# Fitting a helical minibinder to a dirigent protein

A phenylalanine stood on a loop of the target, a dirigent protein from fabids, with several side chains of a 67-residue minibinder gathered around its ring.

The target sequence: MANISLSFSFILLIAALPWTRTLHAKKTNVQFYFHDTVTGKTPSAIKVAEAPTSAKSSTLFGVLFIIDDPLTEKPDPKSKEVGRAQGLYASAAQQEVGLLMTLTYQFTAGEFNGSSIVIVGKNSVFHKVRELPVVGGTGAFRFARGYALARTYWFNAAGDAIVGYNVTVLH

The starting binder: ENKQMLKAMLKQFEYMEENYDLSDEERKSLDKLMDLMKKSLKNPSPKDSKELQELFFEFMQMYFNSN

Predicted structure:
């Protein structure tokens, strides 16, 4: 009687252990400024393709860029660089400027140096707040899922932009 | 290629005026910006570039920081 009851309680405790570990997934918030520069002698974003009709499109539909953009601690471009956003974006909407973002955000400073997150999603750039999914990551962010809120800090007529990111991940 | 981007921005701003809920102040600022953009597309001038940047900054501050 006592030995059976003790063994049953022990089995229930062991069976619960994996689930308590998954309930303690770490929630992390990171913030940085993304700098996309299409002008000057050393642009961080380079047009690599367009459709024959892209020049007449009011949304640049069909234009593709490869990017390697600095991420900084503050909006000031001279502030501390904390990472790089690398990959591509394409104008993928016909009624508005909607950029399909396909980017790795590689951290190069701070607590998450050497780790990365991956964002794939549509960025409707003239919305005040854009939500973009975090679809994965590396290092500290292995198995990460989450979201980024993007807000334009500065933008010019040539298409240069500074964008504030507020990223929340479970990892 | 500035011209292509300026056209795209102008069309996006026209879409915003028709489809977004802009305040009277936001609409006035945007109209002023769009008028200069239209002028610059028809009669390109390097002198308009500085004023265009100033109007972009003014609208950007109002629109993106108002909420």

That ring was the target's Phe126, followed in its loop by His127 and Lys128. Nearby ran a target strand carrying Trp154 and Phe155. The binder's third helix lay against both features, while its first helix reached from Phe126 to the target's Ser58 and Leu60.

Nothing here was measured: the complexes were predicted, and each effect on binding was computed from the modelled interface. Every trial made one or more swaps in the template, meaning the best binder up to that point.

## The strand's edge and the Phe126 loop

Trial 1 changed the binder's Ser49 to Lys and Asn65 to His, both in the third helix and neither in steady contact with the target. Predicted affinity rose, and the pair entered the template. His65 now lay against the target's Tyr153, and the binder's Phe64 gained contact with target Phe155. Since Lys49 found no partner, the histidine was the likelier cause, although it was not tested alone.

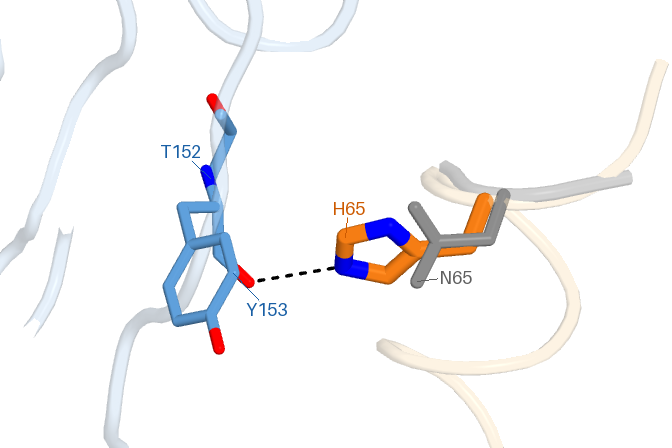
Binder Asn65 to His beside target Thr152 and Tyr153, with the old side chain gray, the new one orange and target residues blue. Dashes in these pictures mark polar contacts in a single prediction; only those that persist from model to model count as bonds in the text.

In the first helix, trial 2 swapped Lys11 to Asn and Phe13 to Ala. The lysine had touched the target's Ser58, and the phenylalanine its Phe126 and Phe155. Predicted affinity hardly moved, so the template stayed. Asn11 hydrogen-bonded to Ser58, while Ala13 lost contact with both rings. Either the binder's ring was dispensable here, or the new bond offset its loss.

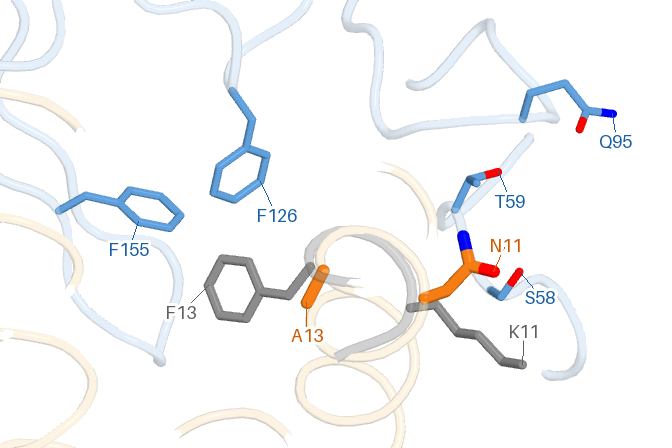
Binder Lys11 to Asn and Phe13 to Ala, near target Ser58, Phe126 and Phe155.

Trial 3 changed Tyr63 to His and Phe64 to Ile, late in the third helix. Tyr63 had hydrogen-bonded to the backbone of target Phe126 and leaned on Lys128, while Phe64 sat among the target's Phe126, Lys128, Thr152 and Phe155. The pair was computed to be strongly unfavorable and was dropped. No reliable binding arrangement emerged, leaving no contacts from which to assign blame.

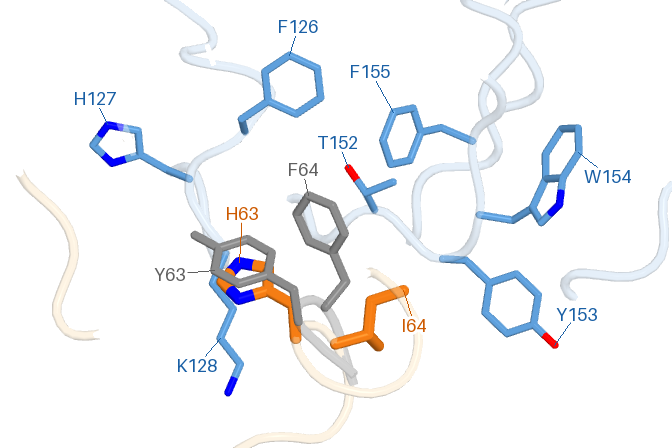
Binder Tyr63 to His and Phe64 to Ile, near target Phe126, Lys128, Thr152 and Phe155.

## Along the third helix

A single swap, Phe57 to Asp, made up trial 4. The old ring had only grazed the target's Trp154. This was computed to be favorable and was carried forward. Asp57 made slight contact with target Phe155 and Asn156, the binder's Met60 reached target Phe126, and the first helix lost some contact with target Leu60. A large hydrophobic group was probably of little use at so loosely buried a position, and removing it may have let the binder resettle.

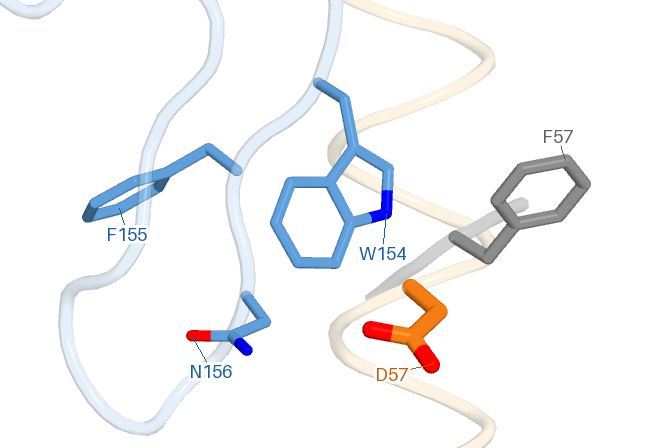
Binder Phe57 to Asp beside target Trp154, Phe155 and Asn156.

Trial 5 took Phe64 to Leu, replacing a ring that rested against the target's Phe126, Lys128 and Thr152. Predicted affinity fell, and the template kept its phenylalanine. Leucine held on to Thr152 alone. Being hydrophobic was apparently not enough, and it took the broad, flat ring to bridge the target's strand and loop.

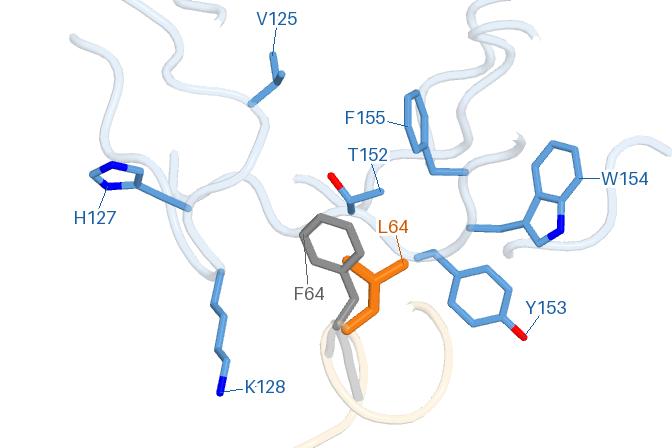
Binder Phe64 to Leu near target Lys128, Thr152 and Phe155.

At the binder's tail, trial 6 changed Asn67 to Asp, where the asparagine had brushed the target's Lys128. The swap was computed to be roughly neutral and was not kept. Asp67 made no lasting contact despite the nearby positive charge, perhaps because a chain end moves too freely to hold a salt bridge.

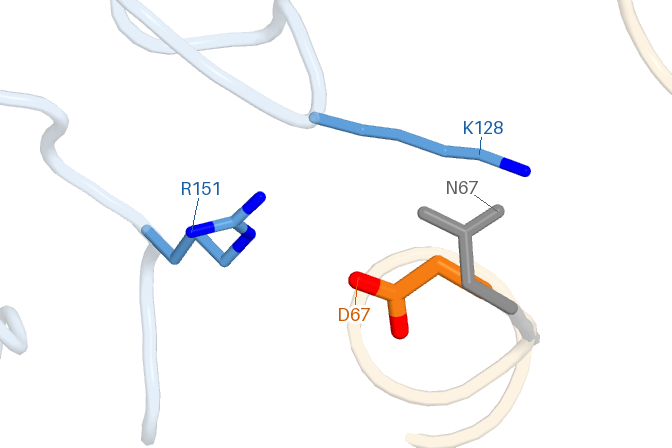
Binder Asn67 to Asp near target Lys128 and Arg151.

Trial 7 combined Lys11 to Arg with Tyr63 to Lys. Lys11 had touched target Ser58, and Tyr63 had engaged the target's Phe126 backbone and Lys128. Predicted affinity fell sharply, and the template stood. The binder could no longer be placed with confidence. Trading a ring for a positive charge beside Lys128 was a plausible cause, though the arginine could not be cleared.

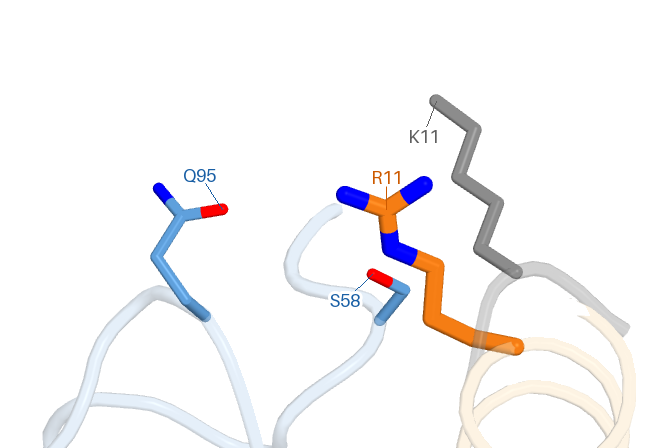
Binder Lys11 to Arg near target Ser58 and Gln95.

## The rim around Ser58

In trial 8, the swaps were Gln4 to Tyr and Gln61 to Met. Gln4, early in the first helix, had met the target's Ala55, while Gln61 in the third had no steady partner. Together they were computed to be favorable, and both were kept. Tyr4 lay against target Lys56, and Met61 remained out of contact. A ring can cover the hydrocarbon stem of a lysine, which may have contributed.

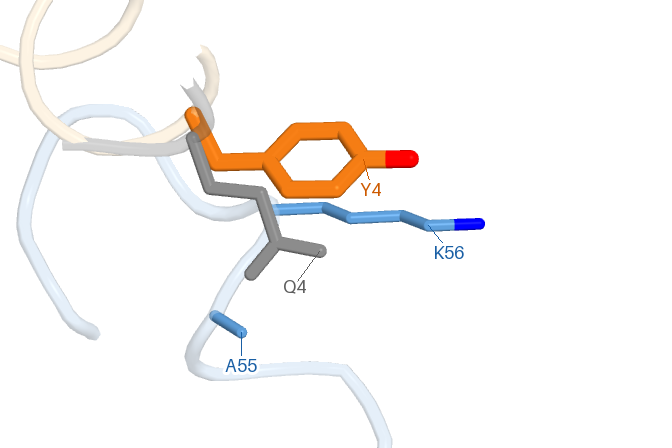
Binder Gln4 to Tyr beside target Ala55 and Lys56.

Trial 9 changed Ala8 to Gly and Asp24 to Lys. The alanine had rested on target Ser58, whereas the aspartate, in the second helix, had no regular target contact. Predicted affinity rose, giving a new template. Gly8 only skimmed Ser58 and Lys24 found no partner, so the contacts did not explain the gain.

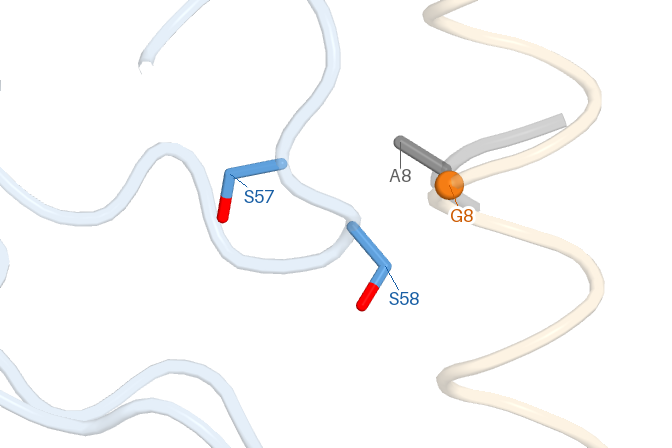
Binder Ala8 to Gly beside target Ser57 and Ser58.

## Between Phe126 and Phe155

Trial 10 brought together Tyr20 to Phe, Met60 to Ala and Tyr63 to His. Tyr20, in a binder loop, had hydrogen-bonded to the target's Glu96 and touched its Phe126 and His127. Met60 had spanned target Phe126 and Phe155, and Tyr63 had held the Phe126 backbone and Lys128. The combination was computed to be favorable and became the template.

Phe20 gave up the hydrogen bond but kept both ring contacts, Ala60 touched only Phe155, and His63 took over the tyrosine's interactions. The binder's Met5 gained target Ala158, and its Met9 gained target Phe155 and Ala157. Smaller side chains may have allowed closer seating, though no single swap could be credited. Histidine's acceptance here also cast suspicion on Ile64 in trial 3.

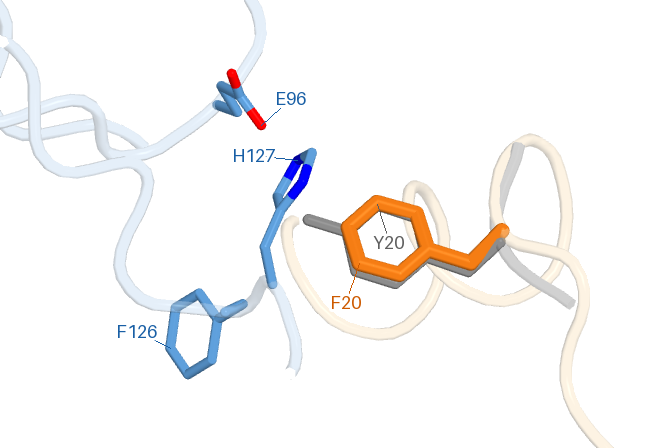
Binder Tyr20 to Phe near target Glu96, Phe126 and His127.

Trial 11 swapped Phe20 to Ser and Glu26 to His. Phe20 had covered the target's Phe126 and His127, and Glu26, in the second helix, had formed a salt bridge with its Lys128. Predicted affinity fell, and neither swap was retained. Neither new residue held on to the target, and the binder's Gln12 lost its hydrogen bond to the backbone of target Val97. Losing the ring, the charge pair or both probably loosened the grip on the loop.

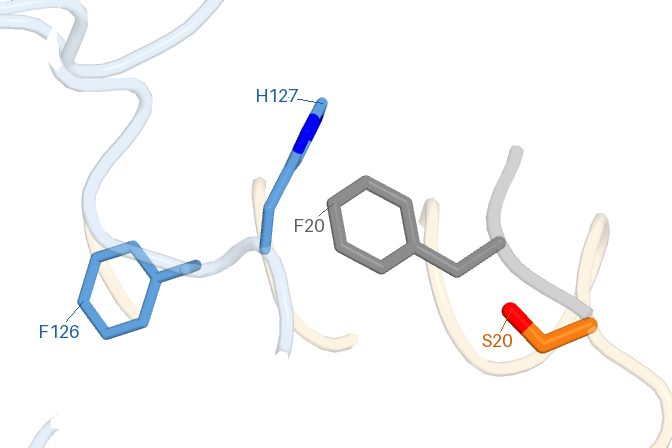
Binder Phe20 to Ser beside target Phe126 and His127.

Back in the first helix, trial 12 changed Leu6 to Lys and Met9 to Ser. Leu6 had grazed target Ala157, and Met9 had pressed against both Ala157 and Phe155. The result was computed to be very unfavorable and was discarded. The binder shifted, leaving Lys6 in faint contact with target Leu60 and Ala157, and Ser9 with target Ser58. Polar side chains seemed a poor match for this hydrophobic patch.

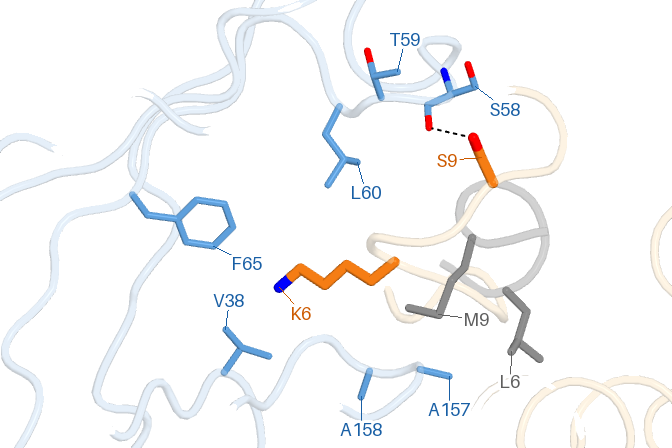
Binder Leu6 to Lys and Met9 to Ser, near target Ser58, Leu60 and Ala157.

Trial 13 paired Phe20 to Asn with Asp57 to Ile. Phe20 lay on the target's Phe126 and His127, and Asp57 by now hydrogen-bonded to its Trp154. Predicted affinity fell steeply, leaving the template unchanged. The prediction gave no trustworthy placement. Either swap could have been responsible, since one removed a ring and the other a hydrogen-bonding side chain.

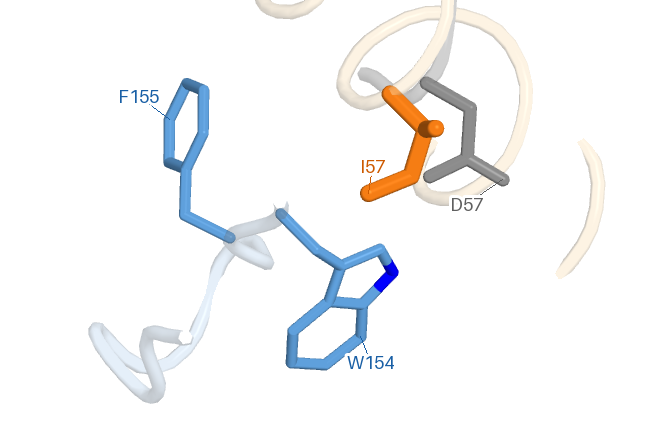
Binder Asp57 to Ile, overlaid on the template's pose, beside target Trp154 and Phe155.

Trial 14 changed Phe56 to Tyr and Phe64 to Ile in the third helix. Phe56 had lain along the target's Phe155, Asn156 and Ala157, while Phe64 contacted its Phe126 loop, Thr152 and Phe155 and made a backbone hydrogen bond to its Arg151. These swaps were computed to be highly unfavorable and were set aside. Again no dependable complex emerged. An added hydroxyl at position 56 might have hurt, but every variant lacking the ring at 64 had fared poorly.

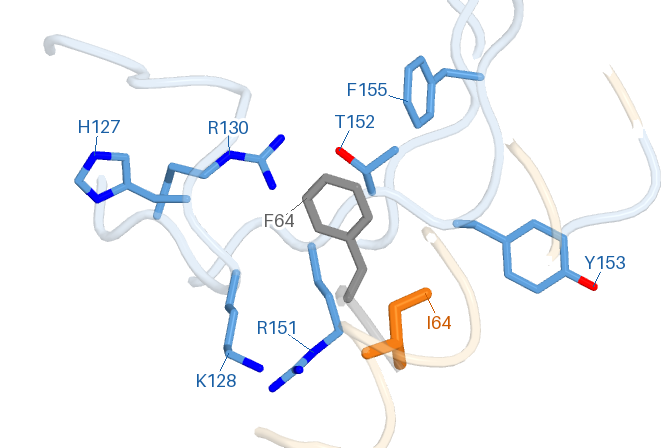
Binder Phe64 to Ile, overlaid on the template's pose, near target Lys128, Thr152 and Phe155.

In trial 15 came Tyr4 to Glu and Phe20 to Tyr. Tyr4 had by then lost its target contact, while Phe20 still met target Phe126 and His127. Predicted affinity rose, and the template took both swaps. Glu4 just reached target Ala55. Tyr20 kept the ring contacts and restored the hydrogen bond to target Glu96, which the binder's Tyr15 now also touched. The hydroxyl was a plausible contributor, but it was not isolated, and trial 10 had improved while removing it.

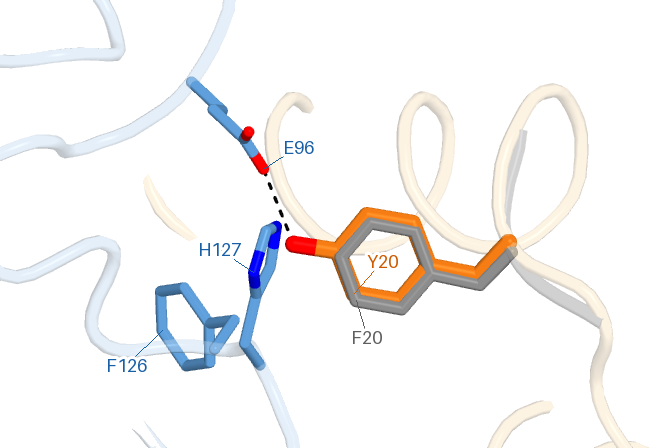
Binder Phe20 to Tyr near target Glu96, Phe126 and His127.

## The third helix's contact face

Trial 16 changed only Ala60 to Arg, where the alanine's methyl group had sat against target Phe155. Predicted affinity fell a long way, so alanine stayed. Arg60 touched the target's Tyr153, Trp154 and Phe155, and even hydrogen-bonded to the Tyr153 backbone. However, the binder's Tyr20, Asp57 and Phe59 lost their respective interactions with target Phe126, Trp154 and Phe155. Methionine had been accommodated here earlier, so the trouble probably lay in arginine's bulky, charged tip.

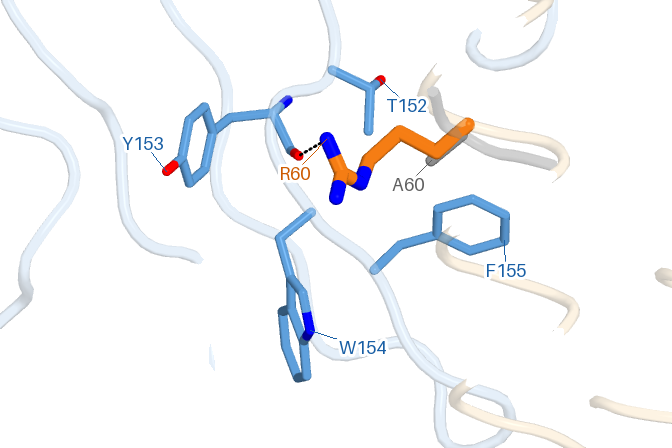
Binder Ala60 to Arg beside target Tyr153, Trp154 and Phe155.

Trial 17 swapped Gln53 to Leu and His63 to Trp. Gln53 had touched the target's Trp154 and Asn156 and hydrogen-bonded to its Phe155 backbone, while His63 engaged its Phe126 backbone and Lys128. The pair was computed to be strongly unfavorable and was not adopted. Trp63 preserved the histidine's contacts, but Leu53 merely brushed target Ala157, and the binder's Gln12 and Phe13 came away from Phe126. The lost bond to the strand, crowding by tryptophan, or both could have been at fault.

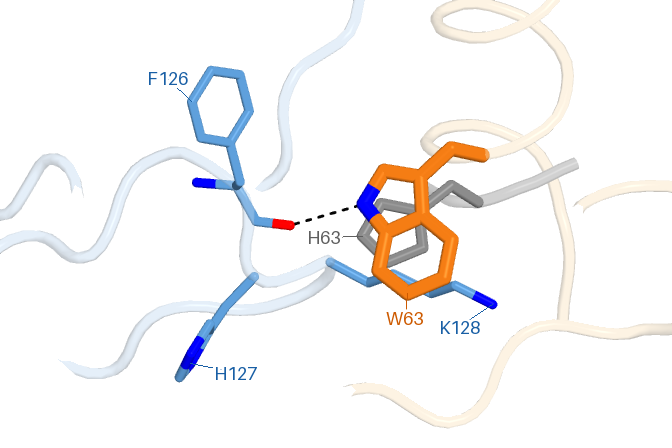
Binder His63 to Trp beside target Phe126, His127 and Lys128.

Trial 18 tested His63 to Tyr alone, starting from the same contacts with target Phe126 and Lys128. Predicted affinity fell sharply, and histidine remained. Tyrosine made those contacts too, but the binder's Met5 lost target Ala158, and its Phe13 lost target Phe126 and Phe155. That was at most a partial explanation, since removing Phe13 had been tolerated in trial 2. Tyrosine had served in the early templates, so the preference for a smaller ring probably depended on the swaps made around it.

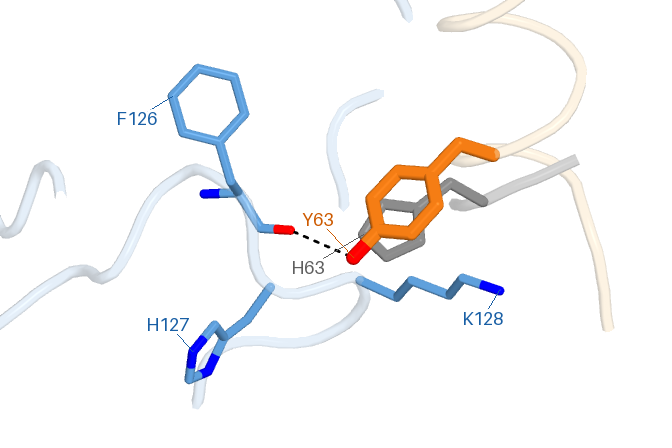
Binder His63 to Tyr beside target Phe126, His127 and Lys128.

## The interface as a whole

The best design was the template from trial 15. Its modelled interface was confident, and its predicted affinity stood far above that of the starting binder. It carried Gln4 to Glu, Ala8 to Gly, Asp24 to Lys, Ser49 to Lys, Phe57 to Asp, Met60 to Ala, Gln61 to Met, Tyr63 to His and Asn65 to His.

Its sequence: ENKEMLKGMLKQFEYMEENYDLSKEERKSLDKLMDLMKKSLKNPSPKDKKELQELFDEFAMMHFHSN

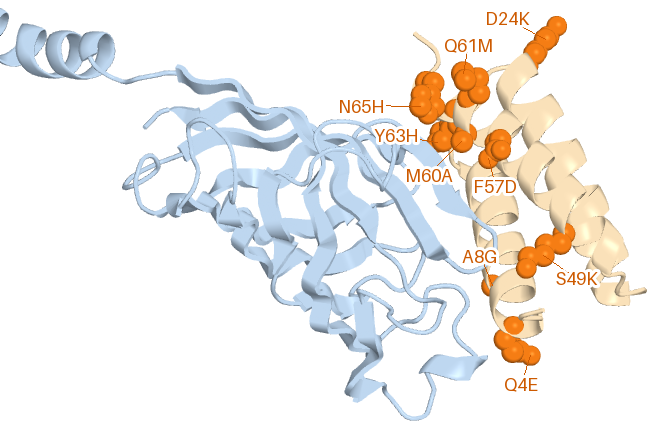
The final complex, with the target pale blue, the binder pale orange and side chains that differed from the start as orange spheres.

The predictions favored a binder that covered the target's Phe126 and Phe155 and edged that cover with polar contacts. Single swaps gave the clearest evidence: phenylalanine at binder position 64 to bridge loop and strand, histidine over tyrosine at 63 in the final setting, alanine over arginine at 60, and aspartate over phenylalanine at 57.

Combined swaps suggested, less firmly, an aromatic ring at binder position 20, hydrophobic side chains at 6 and 9, and phenylalanine at 56. They also supported Gln53 for the target's strand backbone, Glu26 for its Lys128 and His65 for its Tyr153. The predictions disfavored aliphatic replacements at binder position 64, small polar residues at 9 or 20, and long, positively charged side chains at 60 or 63.